Changes to a nanobody against UPF0147 protein Ferp_1430

The target was UPF0147 protein Ferp_1430, an archaeal protein, and the binder was a 121-residue nanobody (VHH). The site was a largely helical surface with both charged and hydrophobic side chains. No affinity measurements support this account: every structure and binding outcome is a computed prediction.

Target sequence: MNEALKNALDILNKIIHDDSVPRNVRRVASEIKEELSSGENIAVKAATAISTLEELSADPNLPMHVRTMIWNLTSQLERLAVE

Starting nanobody: QVQLVESGGGSVQAGGSLRLSCAASGVTSSNLDMGWFRQAPGKQREFVAAISMSDGSTYYADSVKGRFTITRDNAKNTMYLQMDSLKPEDTAVYYCNAHVLGSGPLRGTYWGQGTQVTVSS

The predicted pose of the binder on its target:
């Protein structure tokens, strides 16, 4: 299978289960995980996810580890979003 | 145009030290995060460490915490990774990475070409 997808799901799981991550970020990560787990329209769903994460990551008040996890996640999603 | 230039890779015996550098050009240090990822043969790229160039806060992967130290020199727009107590499992190509906050992940993310680090037992 696509290793970028496996990595993205792993990062999403880490975000979802990290209580130090703000609730709105954890909720978005859970929604993205469900969308990508369907196996359909992965490229479109990855592109949509990048847009949502971009808005979240623009907040410089997010803890550094959260920004870094989003950064790493986005790099994996970019490989999935073929355009 | 943003460019990242890595240096400092090489070979060392286990227990040794190396220091990696990454100089950024074409970008200011305000609203910039920089970091290191690494990729060992046959493995996926993994996060190593990151630093905010604006306020100096840092974050480390658990596998390197206590052994690696990331620092910055804003006058040179450069970050450094001091790698101490190196182990053979640290062998990888190390990539400098930069993210401009507020520019979007696709357009605001930049990668260097990578530098090889080899740790022999």
């Amino acid at each position: 299978m696509n290793e970028a997808l496996k990595n993205a799901l792993d990062i999403l799981n880490k975000i979802i289960h990290d209580d130090s991550v703000p609730r709105n970020v954890r909720r978005v990560a859970s929604e993205i995980k469900e969308e990508l787990s369907s196996g359909e329209n992965i490229a479109v769903k990855a592109a949509t996810a990048i847009s949502t994460l971009e808005e979240l990551s623009a907040d410089p008040n997010l803890p550094m580890h959260v920004r870094t996890m989003i950064w790493n996640l986005t790099s994996q999603l970019e490989r999935l979003a073929v355009e | 145009q943003v460019q990242l230039v890595e240096s400092g890779g090489g070979s060392v015996q286990a227990g040794g030290s190396l220091r990696l550098s990454c100089a950024a050009s074409g970008v200011t240090s305000s609203n910039l995060d920089m970091g290191w990822f690494r990729q060992a043969p046959g493995k996926q790229r993994e996060f190593v460490a990151a630093i905010s160039m604006s306020d100096g806060s840092t974050y480390y992967a658990d596998s390197v915490k206590g052994r690696f130290t990331i620092t910055r020199d804003n006058a040179k727009n450069t970050m450094y990774l001091q790698m101490d107590s190196l182990k053979p499992e640290d062998t990888a190509v190390y990539y400098c990475n930069a993210h401009v906050l507020g520019s979007g992940p696709l357009r605001g993310t930049y990668w260097g070409q990578g530098t090889q680090v080899t740790v022999s037992s």

Residues are numbered sequentially along each chain, not by an antibody scheme. At the start, the binder's Asp33 in CDR1 formed a salt bridge with target Arg67 and lay against target Met64. In CDR2, Tyr59 rested on target His65 and Thr68. From CDR3, His99, Leu101 and Pro105 met target Trp71, Arg67 and Glu54, respectively, and framework residues Phe37, Gln44 and Phe47 extended the interface. Each step made one change to the running best, initially this design.

Step 1. In terms of predicted binding, changing Ser52 to Thr in CDR2 was a setback from the running best. The serine had only grazed target Met64 and Arg67, yet with threonine the complex could not be modelled reliably. Such slight contacts did not explain why one added methyl group mattered.

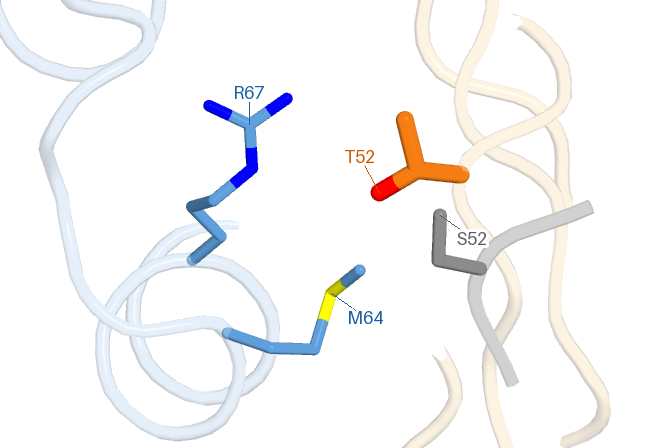
Binder Ser52 to Thr near target Met64 and Arg67, with the old side chain gray, the new one orange and target residues blue. These views use one predicted model apiece and draw its polar contacts as dashes; the text counts only contacts that most of the models share.

Step 2. The Ser52 to Met variant's predicted binding also underperformed the running best. Again no dependable pose emerged, leaving no new contacts to inspect. Both replacements added nonpolar bulk, which may have been unwelcome beside the charge of target Arg67. Serine stayed.

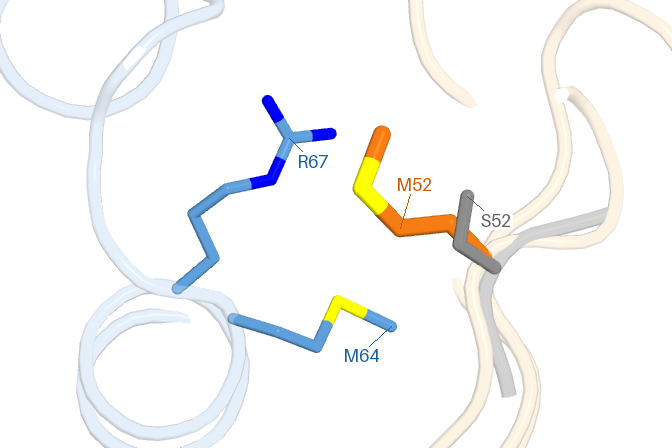
Binder Ser52 to Met, with target Met64 and Arg67.

Step 3. Leu101 to Tyr, in CDR3, was predicted to be strongly affinity-enhancing. Leucine had simply leaned on target Arg67, whereas tyrosine also hydrogen-bonded to it and reached target Ala58 and Pro60. Binder Gly102 gained a backbone-to-backbone hydrogen bond with target Ala58, binder Arg107 settled against that alanine, and binder His99 met target Ser57, although binder Asp33 left target Met64. A broad ring with a polar tip probably suited this mixed patch and helped seat the loop. The change was carried forward.

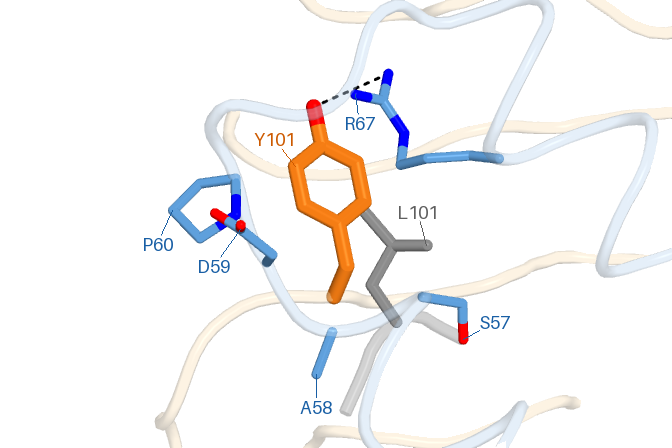
Binder Leu101 to Tyr, with target Ser57, Ala58, Asp59, Pro60 and Arg67.

Step 4. According to the structural model, Gly102 to Val in CDR3 decreased binding. The glycine's backbone hydrogen bond to target Ala58 gave way to a marginal contact. Binder Tyr101, His99 and Gln44 lost target Ala58, Ser57 and Ala4, respectively, though binder Arg107 gained a hydrogen bond to the backbone of target Glu54. A branched side chain likely hindered the close approach that glycine allowed.

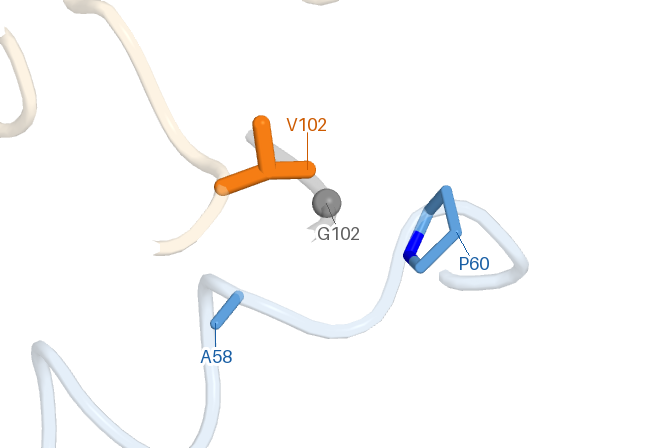
Binder Gly102 to Val, with target Ala58 and Pro60.

Step 5. With Arg107 changed to Trp in CDR3, the running best remained by far the better predicted binder. Arginine had rested on target Ala58, while tryptophan only skimmed target Glu54. Binder Asp33 regained target Met64, but binder Tyr101 and Gly102 lost target Ala58, and binder His99 lost target Ser57. The rigid indole seemed to unseat the loop where a flexible arginine had fitted.

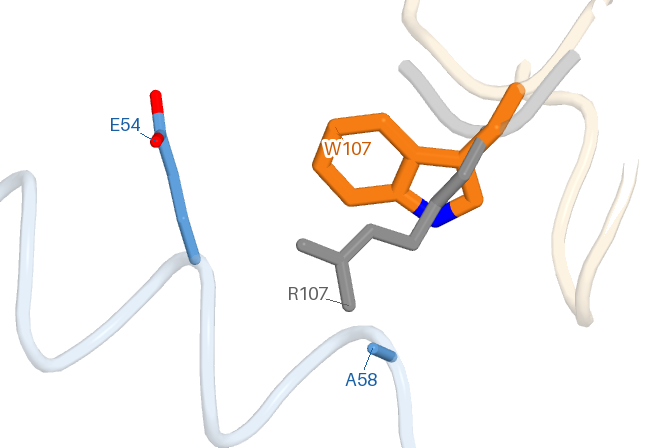
Binder Arg107 to Trp, with target Glu54 and Ala58.

Step 6. Asp33 to Gly in CDR1, compared with the running best, produced much looser predicted binding. The aspartate had paired with target Arg67 and, in this design, also touched target Trp71. Without its side chain, the binder found no convincing placement, suggesting that the salt bridge was an anchor.

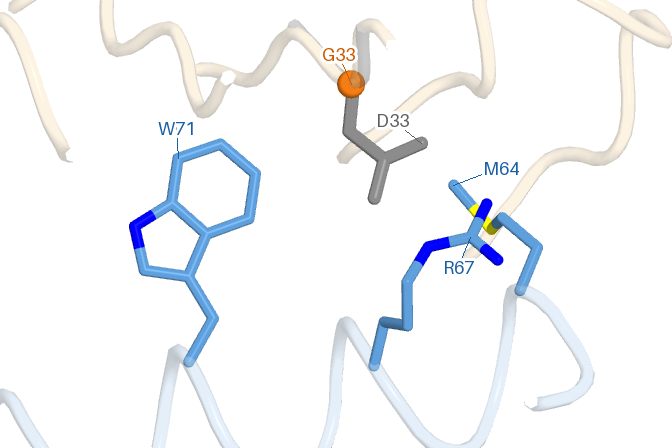
Binder Asp33 to Gly, laid onto the earlier design's pose, with target Met64, Arg67 and Trp71.

Step 7. For predicted binding, Ser57 to Tyr in the binder's CDR2 was a large step backward. The serine had sat against target Met64, and the tyrosine variant yielded no trustworthy complex. A stiff ring may have been hard to accommodate there, but no modelled contacts were available to confirm that.

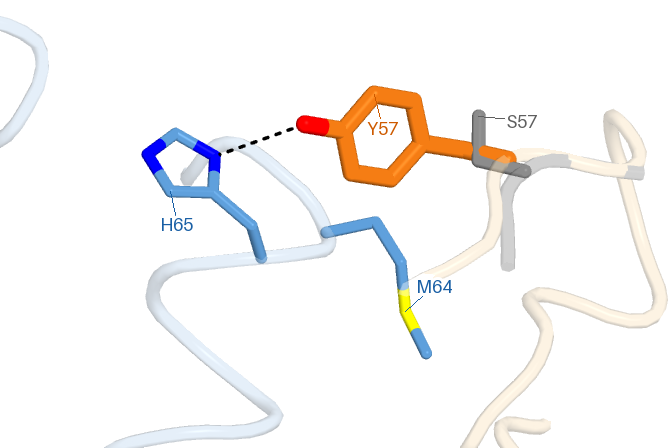
Binder Ser57 to Tyr, with target Met64 and His65.

Step 8. The Asp33 to Tyr variant's computed binding fell far short of the running best. A large neutral ring replaced the carboxylate that had held target Arg67 beside target Trp71, and the pose became uncertain. Adding bulk had fared as poorly as removing the side chain, which pointed to the missing charge.

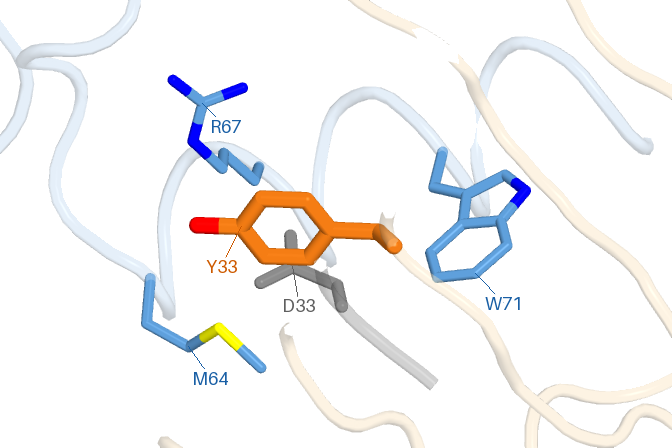
Binder Asp33 to Tyr, with target Met64, Arg67 and Trp71.

Step 9. Thr109 to Tyr, in CDR3, was classed by the prediction as strongly affinity-enhancing. Threonine had scarcely reached target Trp71. Tyrosine lay against that indole and hydrogen-bonded to target Ser57, with no contact changes elsewhere. Its length apparently let one residue serve both an aromatic and a polar partner. This variant became the running best.

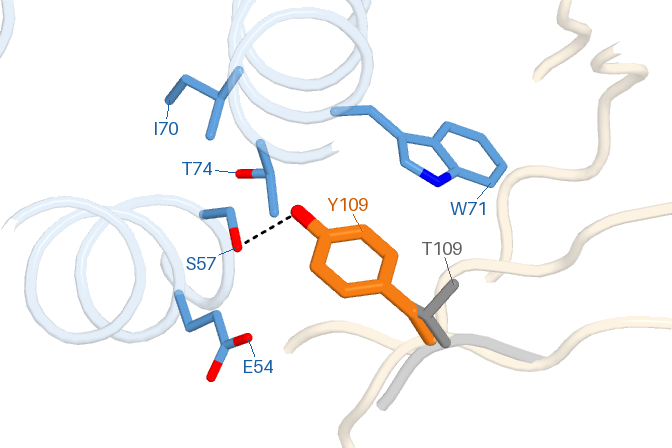
Binder Thr109 to Tyr, with target Glu54, Ser57, Ile70, Trp71 and Thr74.

Step 10. In the structural model, Asn97 to Met at the base of CDR3 sharply decreased binding. Both residues contacted target Trp71, and the only contact lost was between binder Phe37 and target Ser75. That hardly explained so large a drop, though the longer side chain may have crowded the tryptophan.

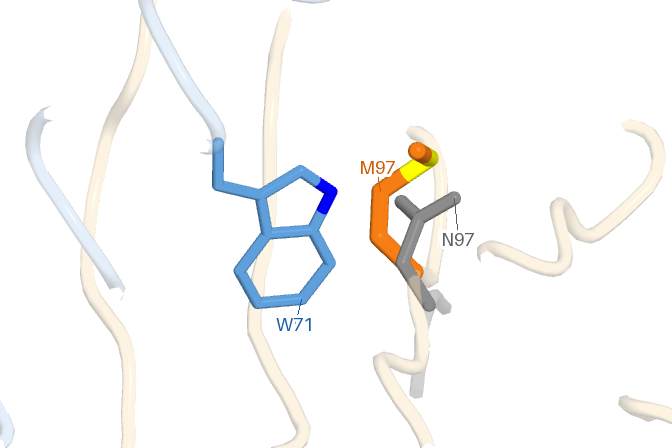
Binder Asn97 to Met, with target Trp71.

Step 11. Once Asn97 was changed to Gly, the running best was outperformed in predicted binding. Glycine made little contact with target Trp71, but the binder's framework Trp111 now met that ring. Binder Phe37 again lost target Ser75, so that loss was unlikely to explain the methionine result. Removing the side chain plausibly made room for the two tryptophans to meet. Gly97 was kept.

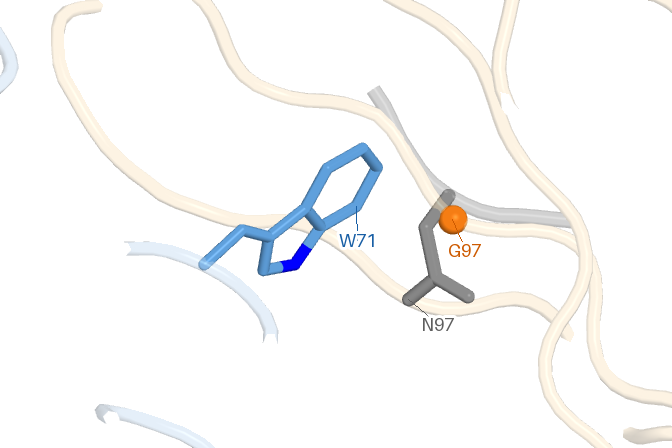
Binder Asn97 to Gly, with target Trp71.

Step 12. Asp33 to Phe produced far looser computed binding than the running best. The ring touched target Met64, Arg67, Thr68 and Trp71, but the salt bridge was gone. Binder Tyr101 also lost its hydrogen bond to target Arg67, while binder His99 and Phe47 lost target Trp71 and Asn72, respectively. Wider nonpolar contact appeared to be a poor substitute for the polar bonds around the arginine.

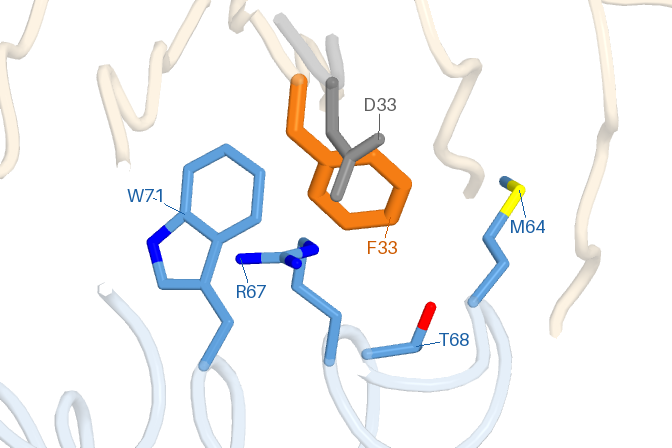
Binder Asp33 to Phe, with target Met64, Arg67, Thr68 and Trp71.

Step 13. In predicted binding, the binder's Ser57 to Lys was neither a gain nor a loss. Contact with target Met64 became faint, and elsewhere binder Lys43 formed a salt bridge with target Glu3, with no net benefit. Unlike tyrosine, the flexible lysine could perhaps bend out of the way. Serine was retained.

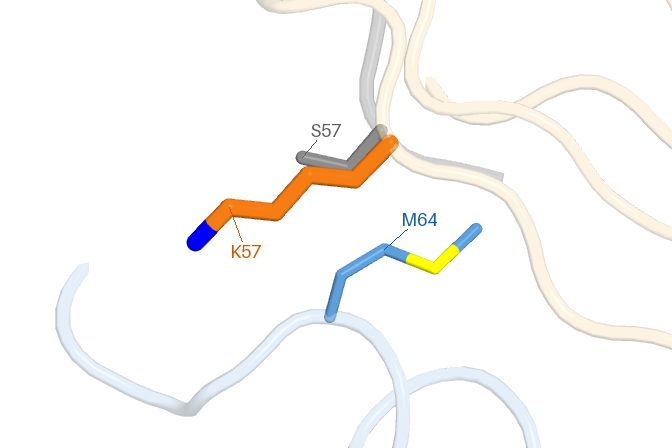
Binder Ser57 to Lys, with target Met64.

Step 14. The Ser52 to Asp variant's predicted binding paralleled the running best. Aspartate turned a glancing contact with target Arg67 into a salt bridge, while binder Ser57 lost target Met64. That loss may have offset the gain, or a second carboxylate may have offered little to an arginine already paired with binder Asp33. The change was not adopted.

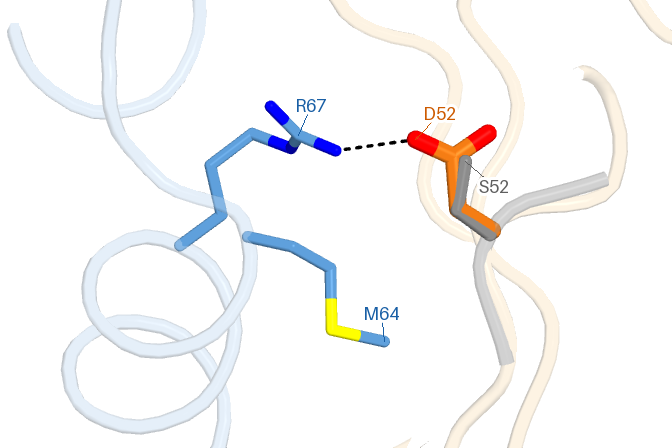
Binder Ser52 to Asp, with target Met64 and Arg67.

Step 15. Asp33 to Tyr, now in the design carrying Tyr109 and Gly97, was predicted to be strongly affinity-reducing. This time the ring could be placed, against target Met64 and Arg67, but it formed no salt bridge. The hydrogen bonds from binder Tyr101 to target Arg67 and from binder Gly102 to target Ala58 disappeared, as did binder Ser57's contact with target Met64. The aspartate thus seemed to support CDR3's grip as well as its own.

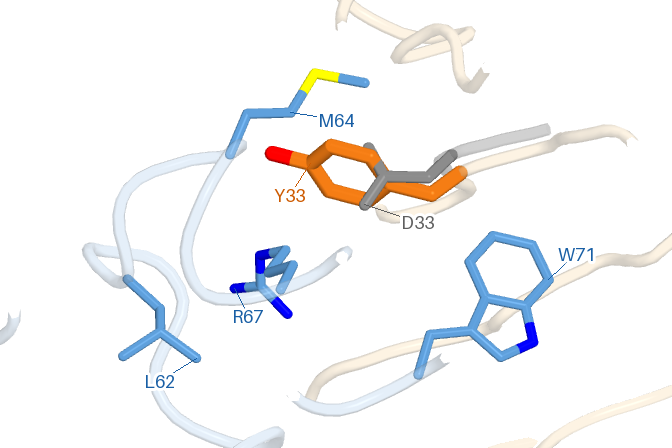
Binder Asp33 to Tyr, with target Leu62, Met64, Arg67 and Trp71.

Step 16. According to the model, the binder's Ser57 to Met left binding essentially unaffected. Despite its hydrophobic character, methionine only brushed target Met64, where serine had made fuller contact. As with lysine, a flexible chain seemed tolerable but unproductive, and serine stayed.

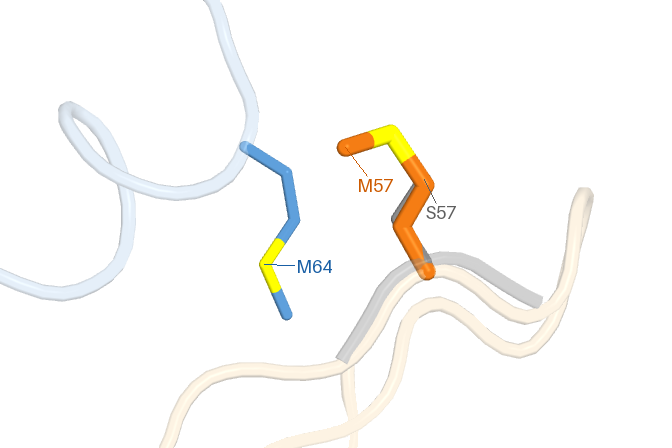
Binder Ser57 to Met, with target Met64.

Step 17. With Tyr109 changed to Ser, the running best remained the better predicted binder. Tyrosine had covered target Trp71 and Thr74 and hydrogen-bonded to target Ser57; serine offered only a hydrogen bond to target Trp71. Binder His99 traded its contact with target Ser57 for a hydrogen bond to target Glu54, and binder Tyr101 and Arg107 lost target Ala58. A hydroxyl alone apparently could not replace the ring's reach and surface.

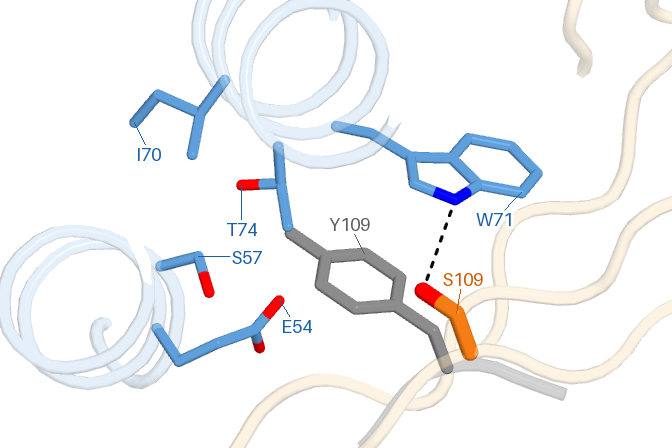
Binder Tyr109 to Ser, with target Glu54, Ser57, Ile70, Trp71 and Thr74.

The best design overall came from step 11 and combined Leu101 to Tyr, Thr109 to Tyr and Asn97 to Gly. It was predicted to bind far better than the start, with a confidently modelled interface.

Final nanobody: QVQLVESGGGSVQAGGSLRLSCAASGVTSSNLDMGWFRQAPGKQREFVAAISMSDGSTYYADSVKGRFTITRDNAKNTMYLQMDSLKPEDTAVYYCGAHVYGSGPLRGYYWGQGTQVTVSS

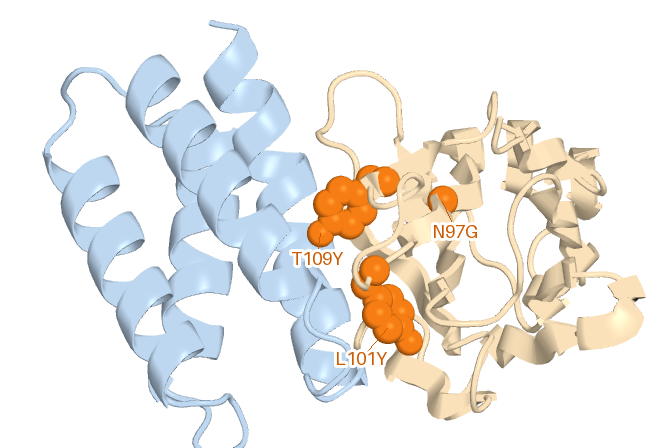
The whole final complex, with the target pale blue, the binder pale orange and side chains that differ from the start as orange spheres.

The predictions favored a binder built around target Arg67, Trp71 and Ala58. Target Arg67 was best served by a carboxylate at binder position 33 and a hydrogen-bonding tyrosine at 101. Target Trp71 favored tyrosine at binder 109, which also reached target Ser57, and glycine at binder 97, which appeared to admit the binder's Trp111. Target Ala58 favored a close CDR3 approach, with glycine at 102 and arginine at 107. The binder's Phe37, Gln44, Arg45, Phe47 and Tyr59 also contributed contacts but were never varied.

The predictions argued against glycine or aromatic rings at binder 33, against added bulk at 97, 102 and 107, and against a short side chain at 109. In CDR2, nothing tried improved on serine: position 52 tolerated aspartate but not threonine or methionine, and position 57 tolerated lysine or methionine but not tyrosine.